Student: The target is a TetR/AcrR family transcriptional regulator from Schaedlerella: MAGVGRTSFYRNYKEKEDIVKAYVERLFQDWVNKYKETPDLPAREVVWIVFSHFEAHRDFYTLLNERGLVYLLKDIILNLCGFNPEQEMRAAYSSAYVAFFLYGWIEVWFRRGMKDTAEELIAYLPQ

The starting minibinder has 85 residues: NNMSKREKRNYLKLYKKQSRRLARRARKDPSKAKVSQELAKMIERKLAQFSDDDPDVRKAKRVVRKNMRKVARLARKAEKAKAAQ

Folding the sequences together gives this model.
Amino acid sequence: MAGVGRTSFYRNYKEKEDIVKAYVERLFQDWVNKYKETPDLPAREVVWIVFSHFEAHRDFYTLLNERGLVYLLKDIILNLCGFNPEQEMRAAYSSAYVAFFLYGWIEVWFRRGMKDTAEELIAYLPQ
Amino acid sequence: NNMSKREKRNYLKLYKKQSRRLARRARKDPSKAKVSQELAKMIERKLAQFSDDDPDVRKAKRVVRKNMRKVARLARKAEKAKAAQ
């Protein structure tokens, strides 16, 4: 019964991952478009926007975390921060530095049970 | 922004909740009143993107403005207390 449907199960699971990834990418793409308008946003504002987004969609992100799909956010955050492997060396590593700082905080936040608020997190950032 | 009606409702509830938490935080710890004021201004900026034709938006703006006034008073009080030292 379960063994017979194994190939169909993996195909359905892959389809769900693709749908989730597309949905998350779409949500963050709207944010990326606004970021392009104001590319010098302070770190505090970036953190507030991103973690407010997670809180506003808490039920969805709880499910994402339970399904072990938080890793999908890494490449999305890289894209959001403007990382492009064809950039000049300084630009590539600068954008990756910001992206991995942000993703690291995101992963910690999920591991802490999604309990920290955006305003609490900002206390650890300079103005 | 391709925001659904449900998603809009979630953000309006979130902004009201955040504004109340900011006012409480500023009251409890005056050293955080200035940062709380900065965050309250960001919330107002986000709310400005929503149409005032929606009564839920008008209600959220009213709640946020009330809490922002509390935070502003607390930030000024904290500055005065610091200057008196």

Where do they meet?

Tutor: The binder's first two helices lie against a mostly helical target surface that includes R44, E45, W48, S52, E55, A56, H57 and E119. All structures and outcomes here are computed predictions, untested by experiment. Each variant is built on and compared with the incumbent, the best design so far.

Student: Binder K17, in helix 1, grazes target E55. Is the predicted effect of K17Y on affinity positive, negative, or null?

Tutor: Negative. The tyrosine finds no steady partner, and losing a positive charge near E55 may be the cost.

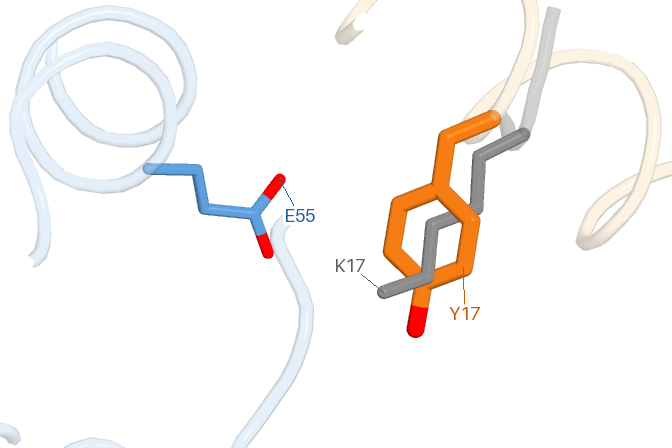
K17Y near target E55, with the old side chain gray, the new one orange and target residues blue. The close-ups each come from a single predicted structure, whose polar contacts are dashed; the text goes by what most predictions agree on, which may be fewer bonds.

Student: Binder Q18 rests on target W48 and hydrogen-bonds to S52. Is predicted binding gained or reduced with Q18F?

Tutor: Greatly reduced, with no reliable binding position. Phenylalanine cannot make that hydrogen bond and is probably too bulky here.

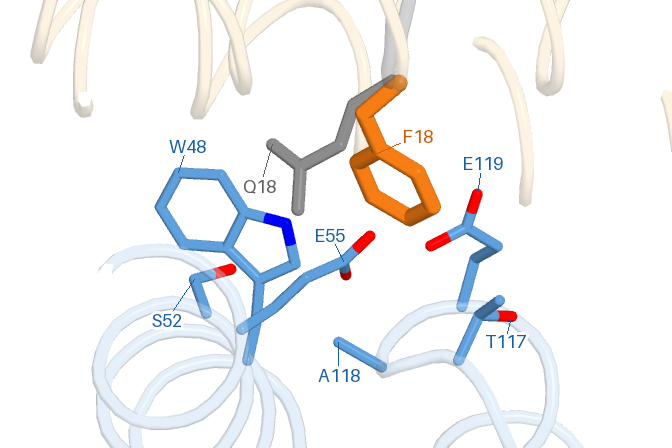
Q18F, laid onto the earlier design's pose, near target W48, S52 and E55.

Student: Binder N2, in a loop, brushes target R26. Tell me whether N2S leaves modelled binding better or worse.

Tutor: Neither; it looks about equal. Serine brushes R26 too, so this position seems peripheral.

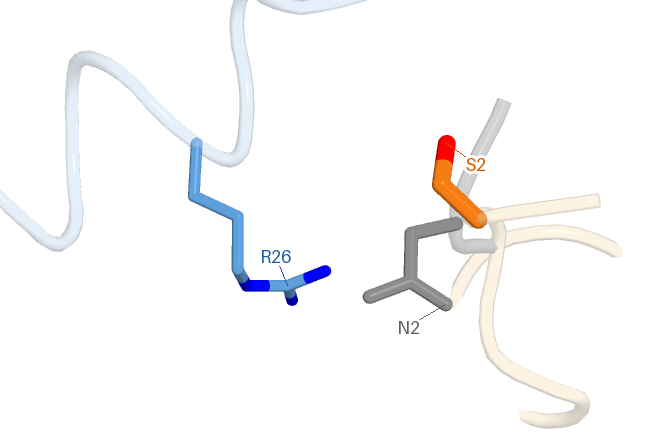
N2S near target R26.

Student: Binder R25, in helix 1, hydrogen-bonds to the backbone of target E119. Rate R25E as positive, negative, or null for predicted affinity.

Tutor: Strongly negative, most likely. No convincing complex forms. Glutamate cannot donate that bond, and target E119 and E120 probably repel it.

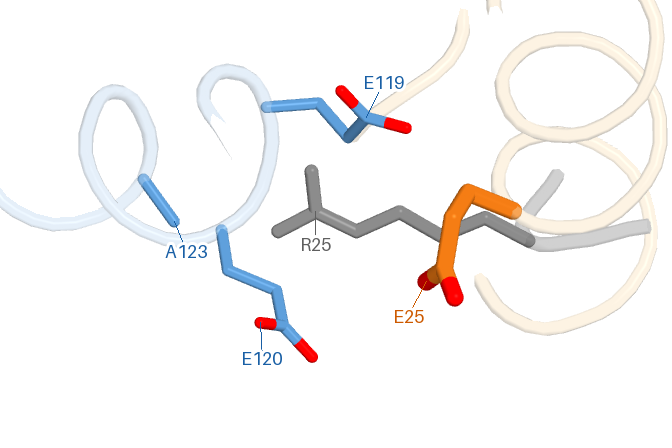
R25E near target E119, E120 and A123.

Student: Binder Y11 lies against target A56 and H57, and binder Y15 against W48. Sort Y11F/Y15L into a predicted bin: stronger binder, weaker binder, or no change.

Tutor: Much weaker binder, with no dependable placement. Both hydroxyls and one aromatic ring go together, so neither change can be singled out.

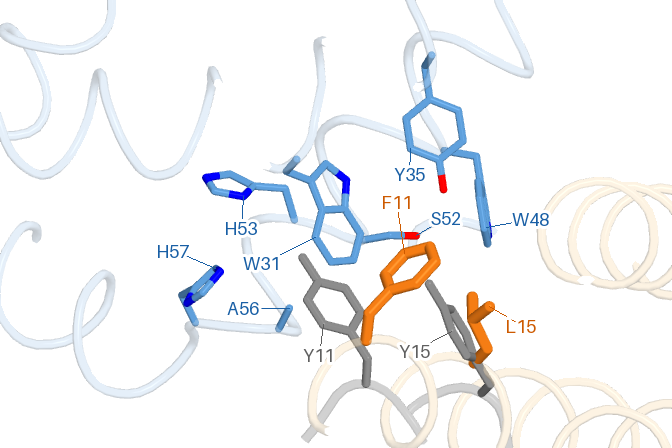
Y11F/Y15L near target W48, A56 and H57.

Student: Binder N10 hydrogen-bonds to the backbone of target A56. What effect is N10Q expected to have on affinity?

Tutor: Null. Glutamine only skims target A56 and H57, suggesting the bond is dispensable.

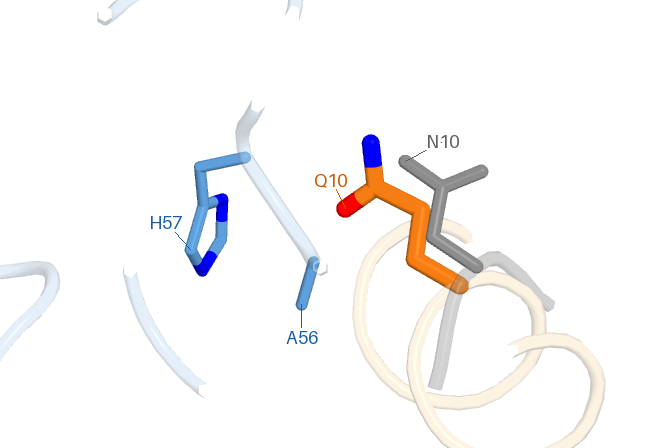
N10Q near target A56 and H57.

Student: Binder S36, in helix 2, has no steady target contact. Is modelled binding gained or reduced with S36M?

Tutor: Gained, so S36M enters the incumbent. Methionine reaches target E119, probably covering its nonpolar stem. Binder K17 gains a salt bridge to target E55, and binder K32 a hydrogen bond to A123's backbone. Binder R25 trades its backbone bond for packing against target E120.

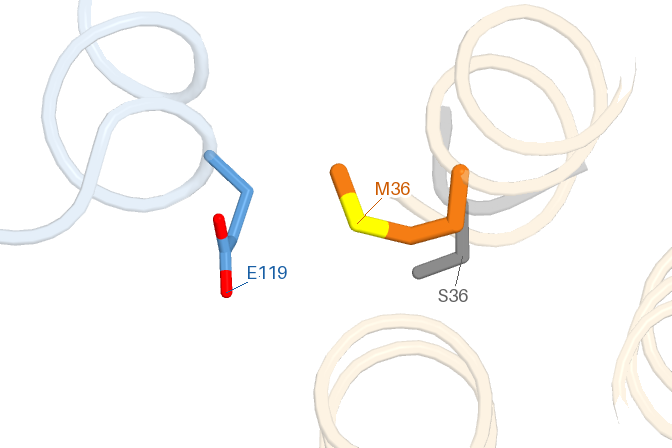
S36M near target E119.

Student: Binder L39 nestles against target W48, E119 and I122. Is L39Q predicted to bind better or worse than the incumbent?

Tutor: Worse. Glutamine hydrogen-bonds to target E119's backbone but leaves W48, and the binder shifts, losing the bond from its Y11 to target H57. A polar amide probably suits this greasy spot poorly.

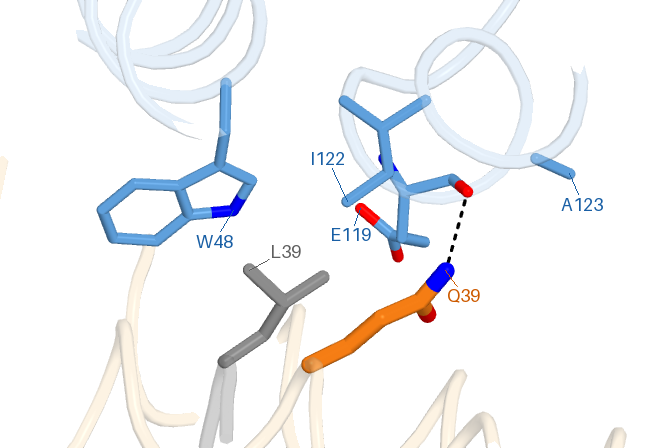
L39Q near target W48, E119 and I122.

Student: Binder V35 touches target Q127, and binder Q18 still meets W48 and S52. Rate Q18F/V35Q for predicted affinity.

Tutor: Strongly negative, most likely, with no credible docking. Q18F does that alone, so we learn only that V35Q cannot rescue it.

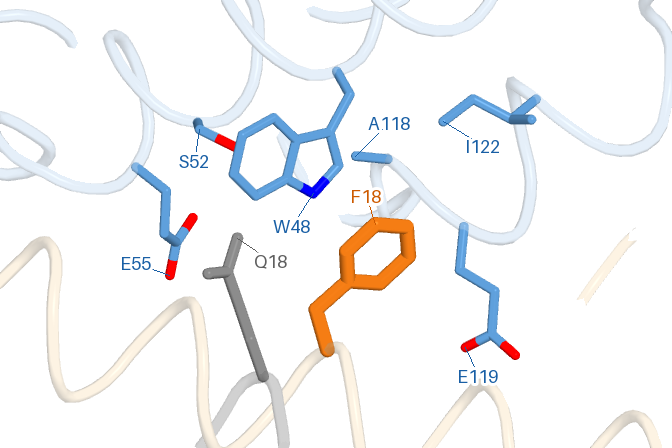
Q18F near target W48, S52 and E55.

Student: Binder L14 contacts target S52, E55 and A56, while binder L39 contacts W48, E119 and I122. Which predicted bin takes L14T/L39G: stronger, weaker, or no change?

Tutor: Stronger, and both changes carry forward. Threonine keeps target E55 and A56, while glycine hardly meets W48 and I122. Binder V35 now packs against target R44, I122 and A123, though binder K17 loses its salt bridge. Smaller side chains may let the helices settle differently, but neither change earns the credit alone.

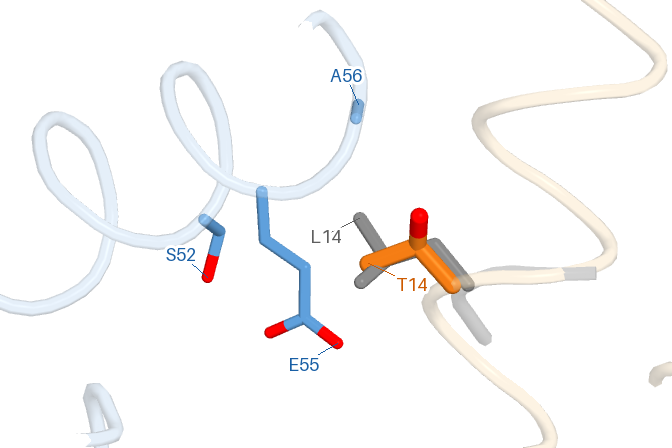
L14T near target S52, E55 and A56.

Student: Given those contacts of binder V35 with target R44, I122 and A123, is V35T's predicted effect positive, negative, or null?

Tutor: Null, so valine stays. Threonine loses R44 but keeps I122 and A123, probably because its branched shape resembles valine's.

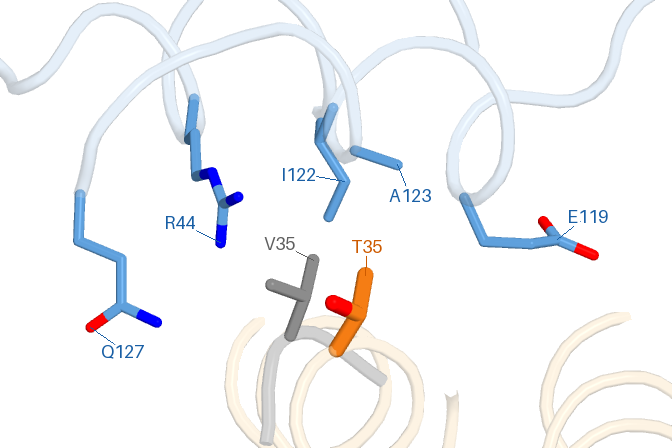
V35T near target R44, I122 and A123.

Student: Binder M36 leans on target E119. Is expected binding gained or reduced with M36V?

Tutor: Sharply reduced. Valine, like the original serine, makes no lasting target contact, and binder L22 loses target W48. Reach seems to matter here beyond greasiness alone.

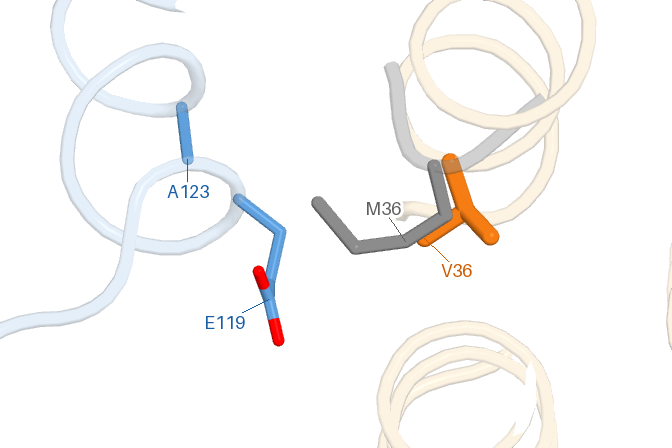
M36V near target E119 and A123.

Student: Binder E7, in helix 1, forms a salt bridge with target R26 and touches H57. Does E7Y leave predicted binding better or worse?

Tutor: Neither; it looks about equal. Tyrosine keeps H57 but loses the bridge. Either that bridge matters little, or new hydrogen bonds from binder N10 and Y11 compensate.

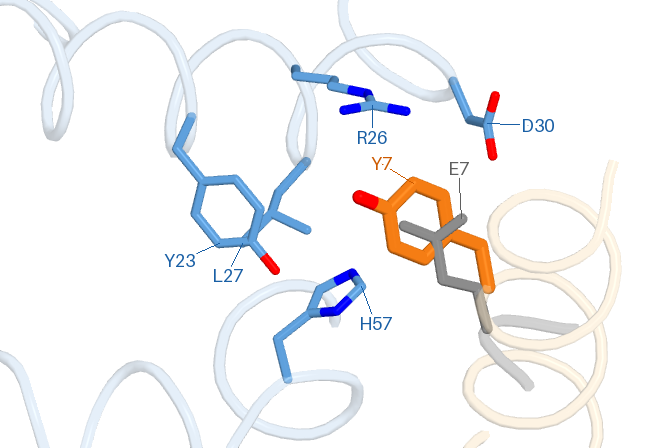
E7Y near target R26 and H57.

Student: Binder K32, in helix 2, rests against target A123. Rate K32V for predicted affinity.

Tutor: Strongly negative, most likely, with no trustworthy fit. That contact hardly explains it, since V35T loses it harmlessly. Valine's poorer fit in helices, or the lost charge, might contribute.

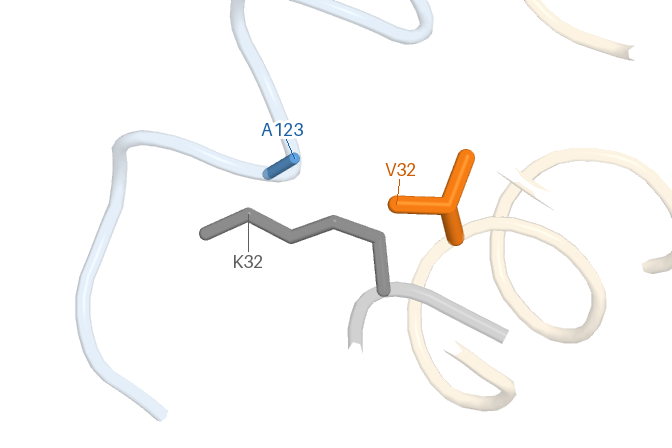
K32V near target A123.

Student: Binder K46, in helix 2, has no steady target partner in the incumbent. Sort K46Q by prediction: stronger, weaker, or no change.

Tutor: Stronger, and it joins the incumbent. Glutamine hydrogen-bonds to target W48, and binder Y11 gains hydrogen bonds to target W31 and H53. A neutral amide can accept a bond from tryptophan's ring NH, which lysine cannot. It may also avoid repulsion from target K34, which lies near K46 in the starting design.

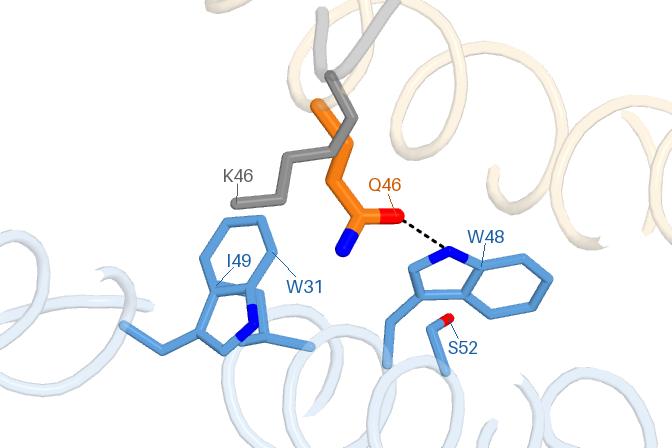
K46Q near target W31, W48, I49 and S52.

Student: Binder R21 forms salt bridges with target E55 and E119, and binder R45 with target E45. What is the predicted effect of R21N/R45L?

Tutor: Strongly negative. Asparagine merely packs on target E119, leucine grazes K34, and binder Y11 loses its bonds to W31 and H53. The lost charge pairing is the likely cause, though I cannot divide it between the changes.

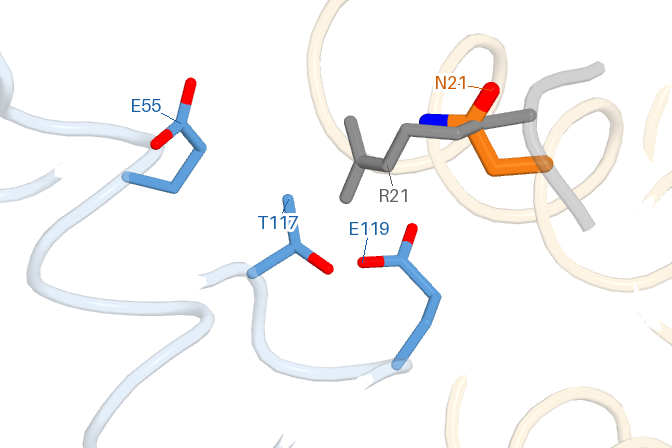
R21N near target E55, T117 and E119.

Student: Binder E7 still meets target R26 and H57, and binder Q18 meets W48 and S52. Is predicted binding gained or reduced with E7N/Q18N?

Tutor: Reduced. The asparagines keep target H57 and W48 but lose the links to R26 and S52. Binder R21 also loses its bridge to target E55, and binder R25 its bridge to E119. Since position 7 tolerates tyrosine, I suspect the shorter residue at 18, but this variant doesn't isolate it.

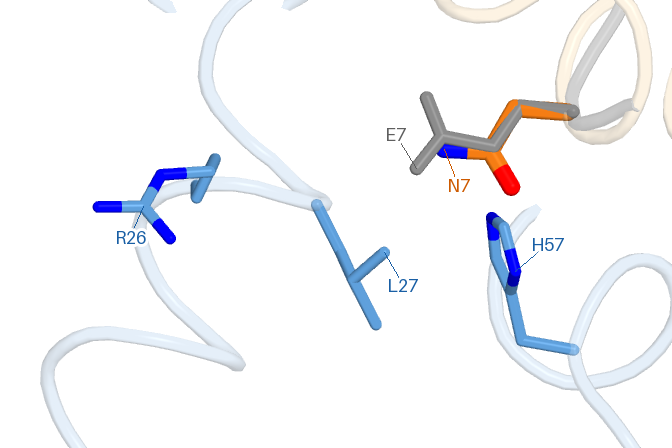
E7N near target R26, L27 and H57.

Student: Which design is best overall?

Tutor: The one carrying L14T/S36M/L39G/K46Q. It is predicted to bind far better than the start, with a confidently modelled interface: NNMSKREKRNYLKTYKKQSRRLARRARKDPSKAKVMQEGAKMIERQLAQFSDDDPDVRKAKRVVRKNMRKVARLARKAEKAKAAQ

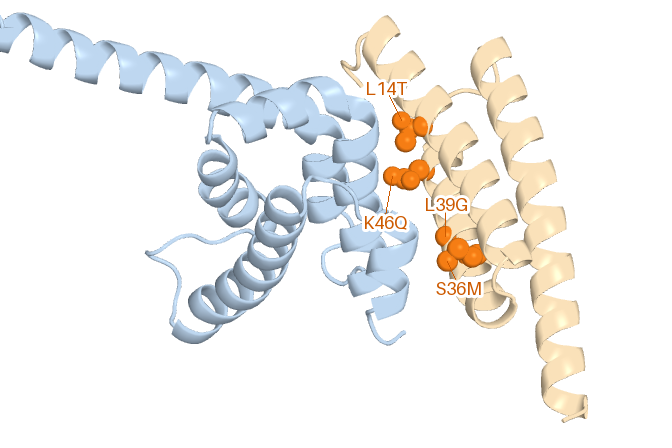
The final complex, with the target pale blue, the binder pale orange and side chains differing from the start as orange spheres.

Student: So what does this target want from a binder?

Tutor: The predictions favor positive charge facing its acidic residues: binder R21 and R25 toward target E55, E119 and E120, and probably binder R45 toward target E45. Around target W48, they favor glutamines at binder positions 18 and 46 for hydrogen bonding, with L22, M42 and I43 supplying nonpolar packing.

They also favor a long methionine at binder 36, a compact branched residue at 35, and the small pair T14 and G39, supported only together. Binder Y11 is worth keeping for its bonds to target W31, H53 and H57, though it is never changed alone. Binder positions 2, 7 and 10 tolerate the single changes tried.

The predictions argue against tyrosine at binder 17, phenylalanine at 18, glutamate at 25, valine at 32 or 36, and glutamine at 39.